# Reading the interface between a minibinder and a WYL domain-containing protein

The starting design was a 93-residue minibinder modelled against a WYL domain-containing protein from Lachnospiraceae. Its seventh strand ran alongside a target strand, joined to it by backbone hydrogen bonds, with hydrophobic side chains reaching toward the surrounding helices and loops. Its fourth strand lay near a target loop beside this pairing.

Target sequence: MDGYRMDRTILSSKDMQMILEGLRSLDSVSGSRYYSQLMEKIQTGSSEFISGRDSMLIDLSSWYKGSLAPKIEVIQSAIENRRIIRFKYYAPSGESNRRVEPYYLVFQWSSWYVWGWCLERKDYRLFKLNRMDCVVETDRGFLRRDVPMPDLSNEKIFPGGMKVKALFTPNMKWRLVEEFGPNCFTETDDGRLLFSADYTDMENLVTWLMTFGAKVEVLEPEEVRDIIRRNAEEILKIYGGLGK

Starting binder sequence: DDDDLELFDIRELEDRTVFIYRSRRDRRDFVLEVRNRRGRIVLRMRFNLRRPDYRFSPGGHFVAVPQNRNGRDVIVLVDVEFIFLFIFNLTRQ

The pairing joined binder L85 and I87 to target L105 and F107, while binder M45 and R46 met the loop at target M149 and D146. All structures and outcomes here were computed by a prediction model, not measured, and real binding may differ. A script chose the edits, making each candidate from the running best.

## The paired strand and its surroundings

L85Y yielded a binder predicted to grip the target far less firmly than the starting design. The leucine had nestled among target Y104, V106 and P150, and with tyrosine the binder could not be placed reliably. A large ring with a polar tip may have fitted poorly there, though no dependable contacts were available to show this. The starting design remained the running best.

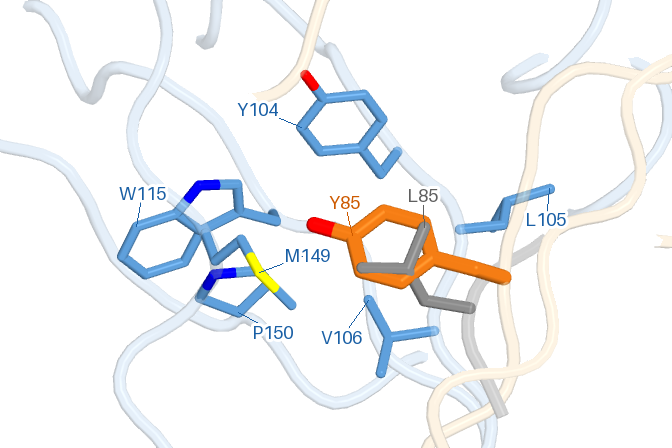
L85Y is shown with the old side chain in gray, the new one in orange, and target residues including Y104, V106 and P150 in blue. These views use one predicted model apiece and draw its polar contacts as dashes; a bond that most other predictions lack is treated as absent in the text.

With L43Q, the binder appeared in the model to bind more tightly. Leucine and glutamine both lay against target Y104 from the fourth strand, but the binder shifted. Its R46 gained hydrogen bonds to the backbone of target D146 and V147 and a contact with P148, while links to target E80 and a hydrogen bond from binder R44 to target Y104 disappeared. The benefit may have come from this closer fit along the loop. L43Q was carried forward.

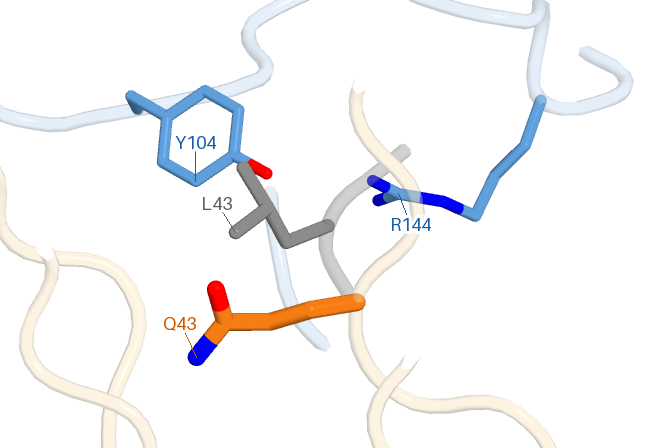
L43Q is shown beside target Y104 and R144.

The predicted outcome of D53E with H61R was a loss of binding. Both binder loop positions had been largely free of the target. Now E53 touched target V29, and R61 met target M18 and formed a salt bridge with D15. However, the binder moved and its I83 lost contact with target L105, so the peripheral gains may have cost some fit near the paired strand. Neither edit was kept.

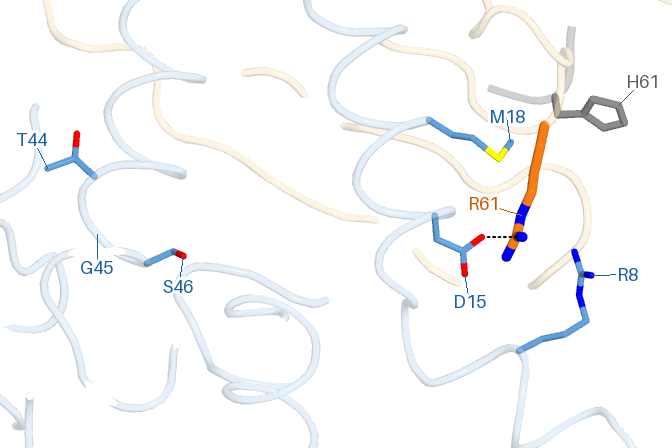
H61R is shown with nearby target residues including D15, M18 and G45.

R46E with L85M gave a binder expected to hold the target less firmly than the running best. Methionine preserved the leucine's contacts, whereas glutamate lost the arginine's hydrogen bond to the backbone of target D146 and placed a negative charge beside that aspartate. Contacts from binder Q67 to target M149 and binder I87 to target L152 also vanished. Charge repulsion was a plausible cause, but the methionine could have contributed. Both edits were dropped.

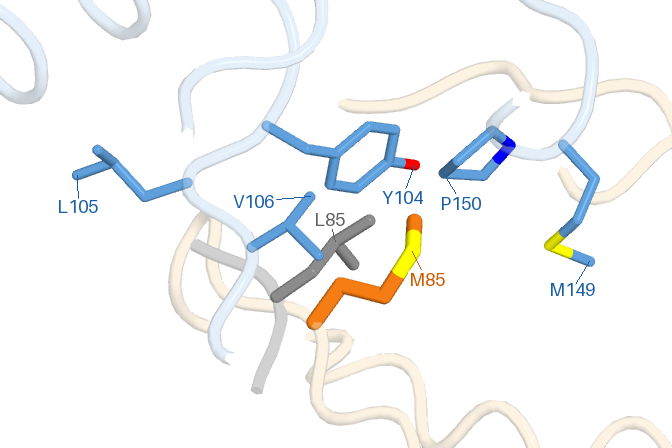
L85M is shown among target Y104, L105, V106, M149 and P150.

## Along the seventh strand

With R69P and N89H, the binder was predicted to bind more tightly. On the seventh strand, N89 had only grazed target Q108 and W109; histidine, whose ring offers both polar atoms and a flat surface, hydrogen-bonded to the former and rested against the latter. In a binder loop, proline traded the arginine's salt bridge with target D151 for contact with L152. Binder F62 also gained contact with target L38. The credit could not be divided, and both edits were carried forward.

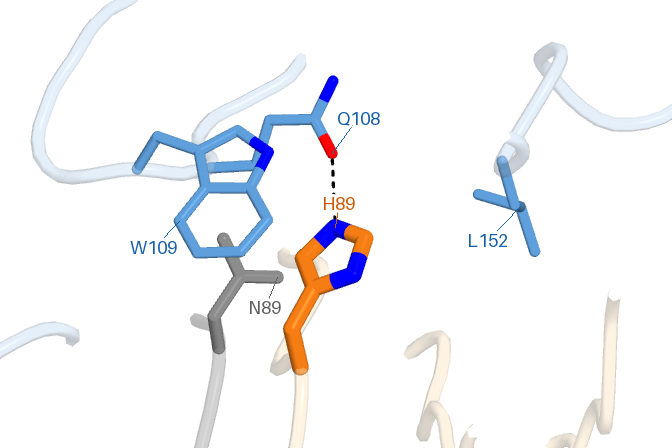
N89H is shown with target Q108, W109 and L152.

The computed outcome of L85W was a large loss of binding. Tryptophan kept the leucine's partners and also reached target M149, but the binder shifted. Its M45 left target Y104, and its R46 lost backbone pairing with target V147 and M149. The bulky ring seemed to make room for itself at the expense of the fourth strand, and leucine was retained.

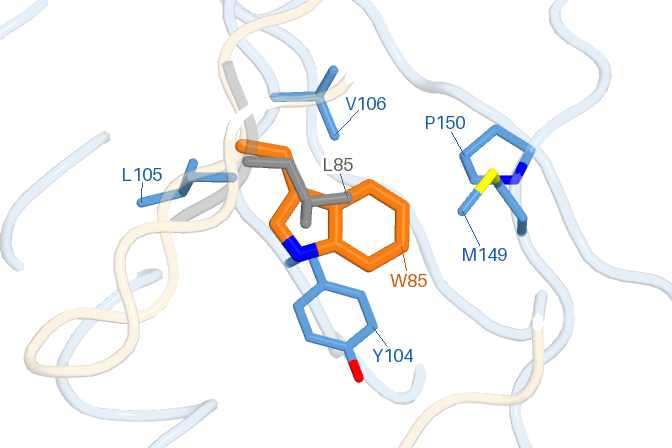
L85W is shown among target Y104, L105, V106, M149 and P150.

I83H yielded a binder with a firmer predicted grip than the running best. In the loop just before the seventh strand, histidine kept the isoleucine's contact with target I79 and backbone bond to L105, but gave up Q76. Elsewhere, binder V42 gained a backbone hydrogen bond to target R144. A more polar residue may have suited this spot, although the contacts did not clearly explain the gain. I83H was carried forward.

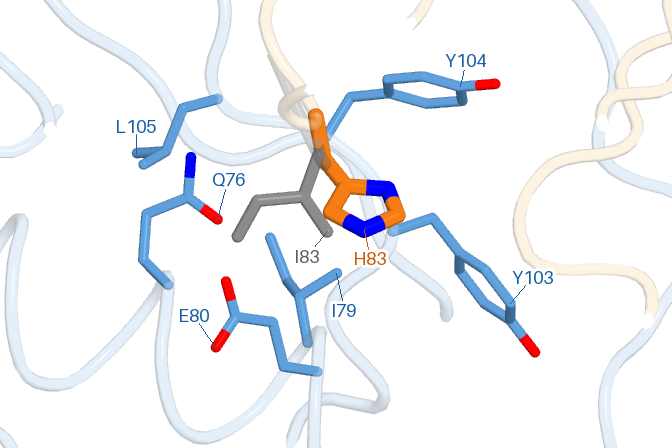
I83H is shown with target residues including Q76, I79 and L105.

## The fifth strand and the loop before it

With P58L and A64M, the binder was expected to bind far less tightly. Its loop residue P58 had touched target E48, and A64 on the fifth strand had brushed target F49. No reliable arrangement emerged for the edited complex. Removing proline's backbone constraint or crowding a small alanine site could each have been disruptive, and both edits were discarded.

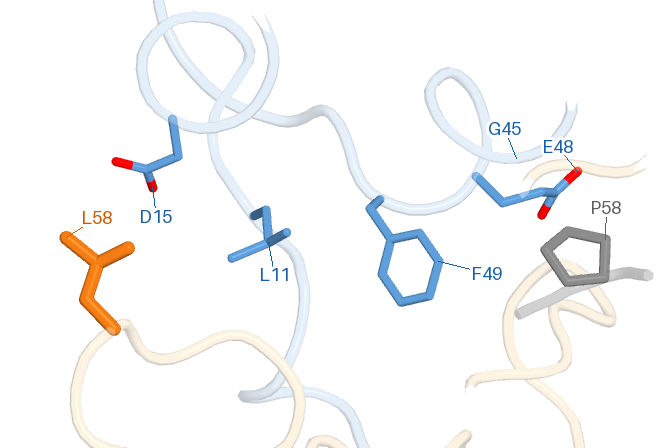
P58L is shown with the variant overlaid on the earlier design's pose, near target residues including G45, E48 and F49.

The modelled outcome of R55N was no real change in binding. This loop arginine had only skimmed target T9 and E48, and asparagine made no consistent contact. Although the binder shifted, there was apparently little to lose by removing the arginine. The running best was unchanged.

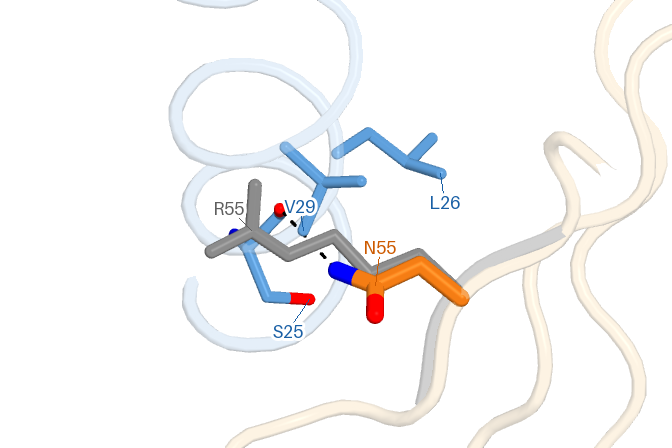
R55N is shown near target S25, L26 and V29, with the old binder overlaid on the new pose.

R55K with V65I produced a binder predicted to grip more firmly. As the binder settled into a different position, lysine lay against target L26 and V29, plausibly using the hydrocarbon part of its side chain. Isoleucine on the fifth strand kept the valine's contact with target M149. Binder I75, F86 and L90 also gained contacts with target Y35, L11 and Y34, respectively. This broader hydrophobic contact may have explained the gain, which could not be assigned to either edit alone. Both were carried forward.

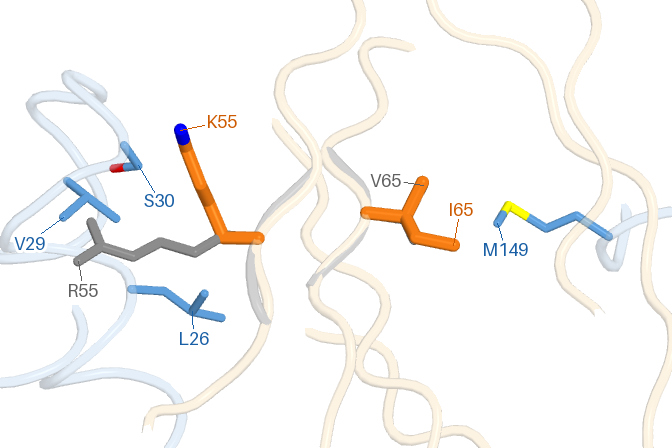
R55K and V65I are shown with target L26, V29, S30 and M149, with the old binder overlaid on the new pose.

## Contacts around target Y104 and F107

With M45Q, the binder appeared in the prediction to bind far less tightly. The fourth-strand methionine had rested against target Y104 and M149. Glutamine kept both and added hydrogen bonds to target Y104 and the backbone of V147 and P148, yet binder Q67, L77 and L90 lost their contacts with target M149, L23 and Y34. Burying an amide costs it its bonds to water, so the new hydrogen bonds may not have made up for a lost nonpolar side chain. Methionine stayed.

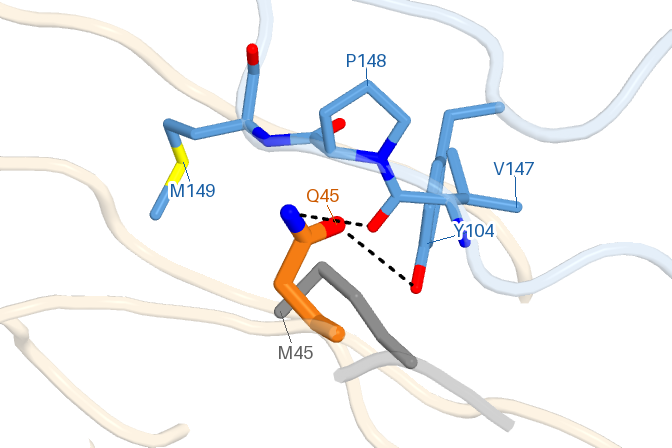
M45Q is shown with target Y104, V147, P148 and M149.

The predicted outcome of M45K with L90E was a large loss of binding. Lysine kept the methionine's neighbors and hydrogen-bonded to target Y104, while glutamate, in the loop after the seventh strand, lost the leucine's contacts with target Y34 and L38. Among other losses, binder R46 no longer paired with the backbone of target M149. Each edit introduced charge where a hydrophobic contact had been, so either could have hurt. Neither was kept.

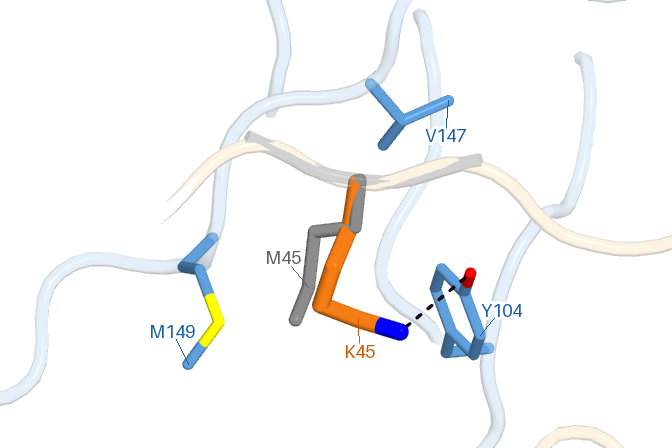
M45K is shown with target Y104, V147 and M149, with the old binder overlaid on the new pose.

F86Y with L90I yielded a binder with a weaker modelled grip than the running best. On the paired strand, tyrosine still met target F107 and W112 but exchanged L11 and I19 for L23. Isoleucine touched target M6 in place of Y34 and L38, and binder I75, L77 and F88 lost contacts with helical parts of the target. Either an added hydroxyl in hydrophobic surroundings or isoleucine's different branching might have unsettled the fit. Both edits were dropped.

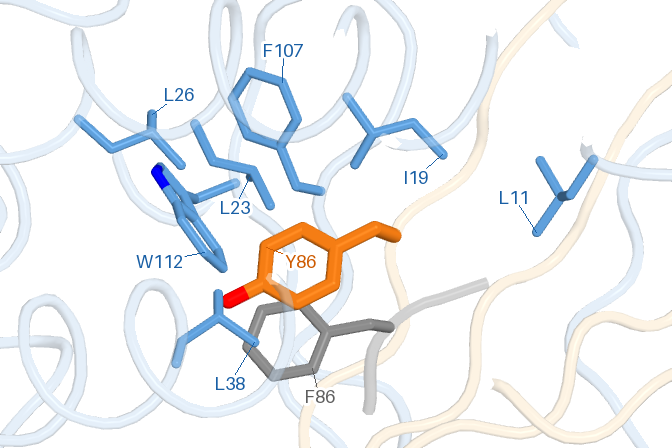
F86Y is shown among target residues including L11, I19, L23, F107 and W112.

## The amino terminus, loops and nearby strands

With D1T, the binder was predicted to bind about as tightly as before. Its first residue had scarcely reached target D146, and threonine found no lasting partner. In the shifted complex, binder F62 met target I42 and binder R72 hydrogen-bonded to the backbone of target E178 and E179, while binder L77 left target L23. These exchanges brought no clear advantage, and the edit was not kept.

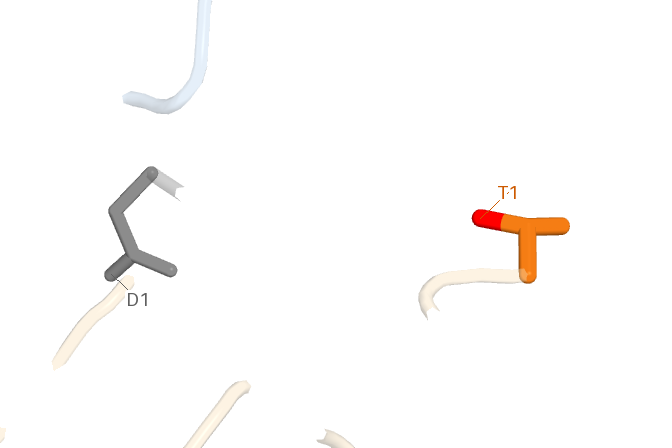
D1T is shown with the old binder overlaid on the new pose and no target residue close enough to draw.

The computed outcome of R40E with A64E was a large loss of binding. Binder loop residue R40 had sat close to target R82, so reversing its charge might have relieved repulsion, but the candidate could not be positioned with confidence. Binder A64 had lightly touched target L26 and Y35, a potentially poor setting for a carboxylate. Both candidates that enlarged this alanine fared badly, though each carried another edit that left the cause uncertain. The running best stood.

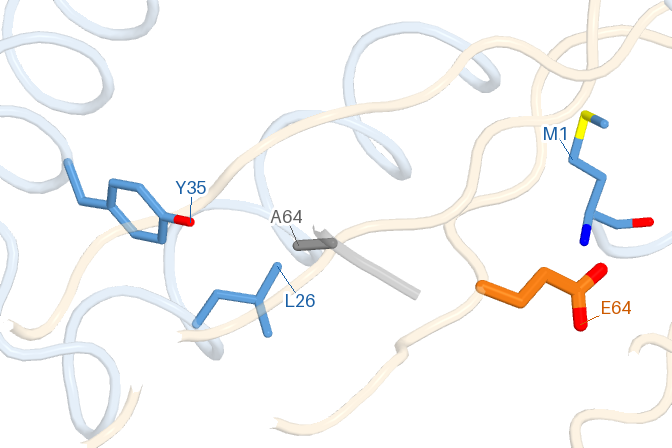
A64E is shown near target M1, L26 and Y35, with the variant overlaid on the earlier design's pose.

F82L with L85F gave a binder expected to grip far less firmly. Binder loop position 82 stayed marginal, brushing target Q76 before and both D15 and Q76 afterward. Phenylalanine at binder position 85 kept the leucine's contacts and added target M149 as the binder shifted. Its effect was not isolated, but the result matched those for tyrosine and tryptophan, suggesting that the site accommodated aromatic rings poorly. Both edits were discarded.

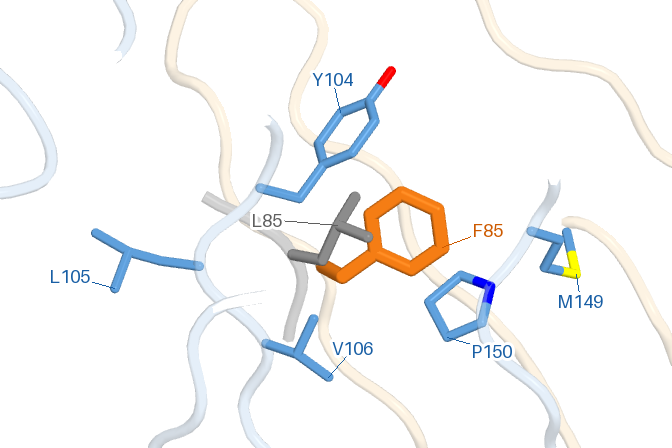
L85F is shown among target Y104, L105, V106, M149 and P150.

With F88R, the binder appeared in the model to bind about as tightly. This seventh-strand phenylalanine had contacted target L38 and I42; arginine instead lay along target K14, D15 and M18, forming a salt bridge with D15. Binder F62 picked up target I42, while binder L77, F86 and L90 lost hydrophobic contacts. Gains and losses may have roughly cancelled, and phenylalanine was retained.

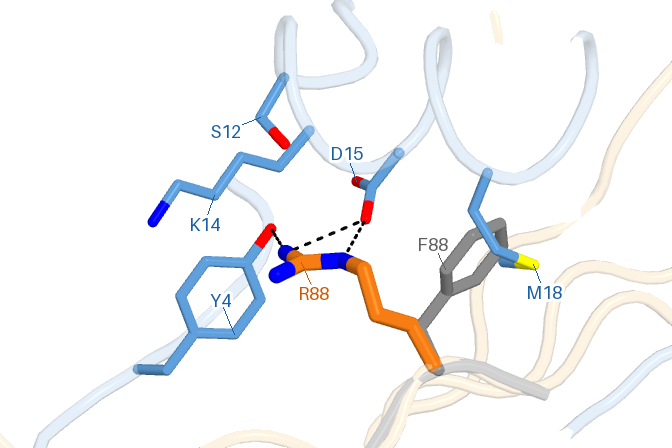
F88R is shown near target residues including K14, D15 and M18, with the old binder overlaid on the new pose.

The predicted outcome of S57K was a large loss of binding. The loop serine had made only glancing contact with target L26, and with lysine no trustworthy placement emerged. A long, charged side chain may have crowded the interface or disturbed the binder's loop, but the contacts could not settle this. Serine stayed.

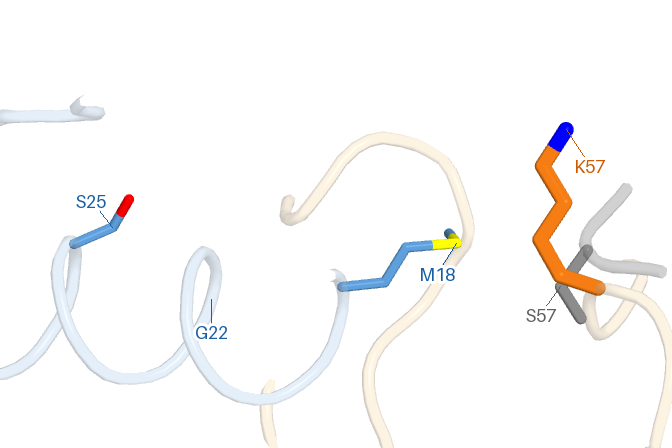
S57K is shown with target M18, G22 and S25.

## The interface as a whole

The overall best design carried L43Q, R55K, V65I, R69P, I83H and N89H. It was predicted to bind far better than the starting design, and its interface was modelled with confidence.

Final binder sequence: DDDDLELFDIRELEDRTVFIYRSRRDRRDFVLEVRNRRGRIVQRMRFNLRRPDYKFSPGGHFVAIPQNPNGRDVIVLVDVEFHFLFIFHLTRQ

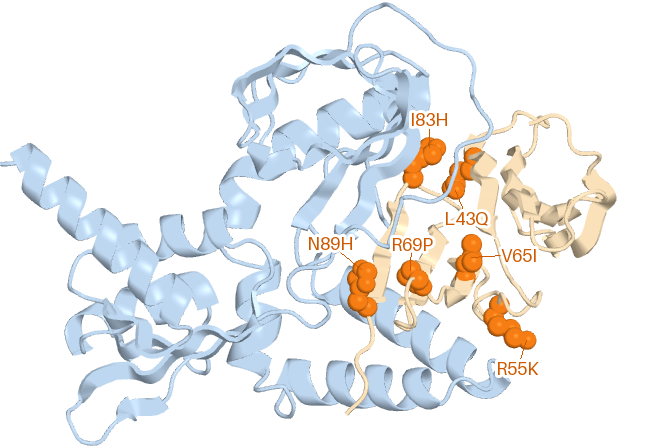
The final complex is shown with the target in pale blue, the binder in pale orange, and side chains that differ from the start as orange spheres.

The predictions favored a binder that paired its backbone with the target in two places: binder positions 83, 85 and 87 along target L105 and F107, and binder R46 along target V147 and M149. Around these pairings they favored well-fitted hydrophobic side chains, especially leucine at binder position 85 and methionine at 45, both against target Y104. Binder F84 and F86 met target W112, while I87 met target V106 and L152.

Polar residues were favored on the flanks, with glutamine at binder position 43, which hydrogen-bonded to target Y104 in the final model, and histidine at 83. Binder H89 with P69, and K55 with I65, were supported only as pairs. Binder positions 1 and 88 tolerated the replacements tried.

The predictions most clearly disfavored aromatic rings at binder position 85, polar replacements for M45, and lysine at 57. Paired edits gave less certain warnings against enlarging binder A64, placing an acid beside target D146, or replacing binder F86 and L90. Added hydrogen bonds and salt bridges were not enough by themselves: the favored designs also preserved the backbone pairing and the hydrophobic fit around it.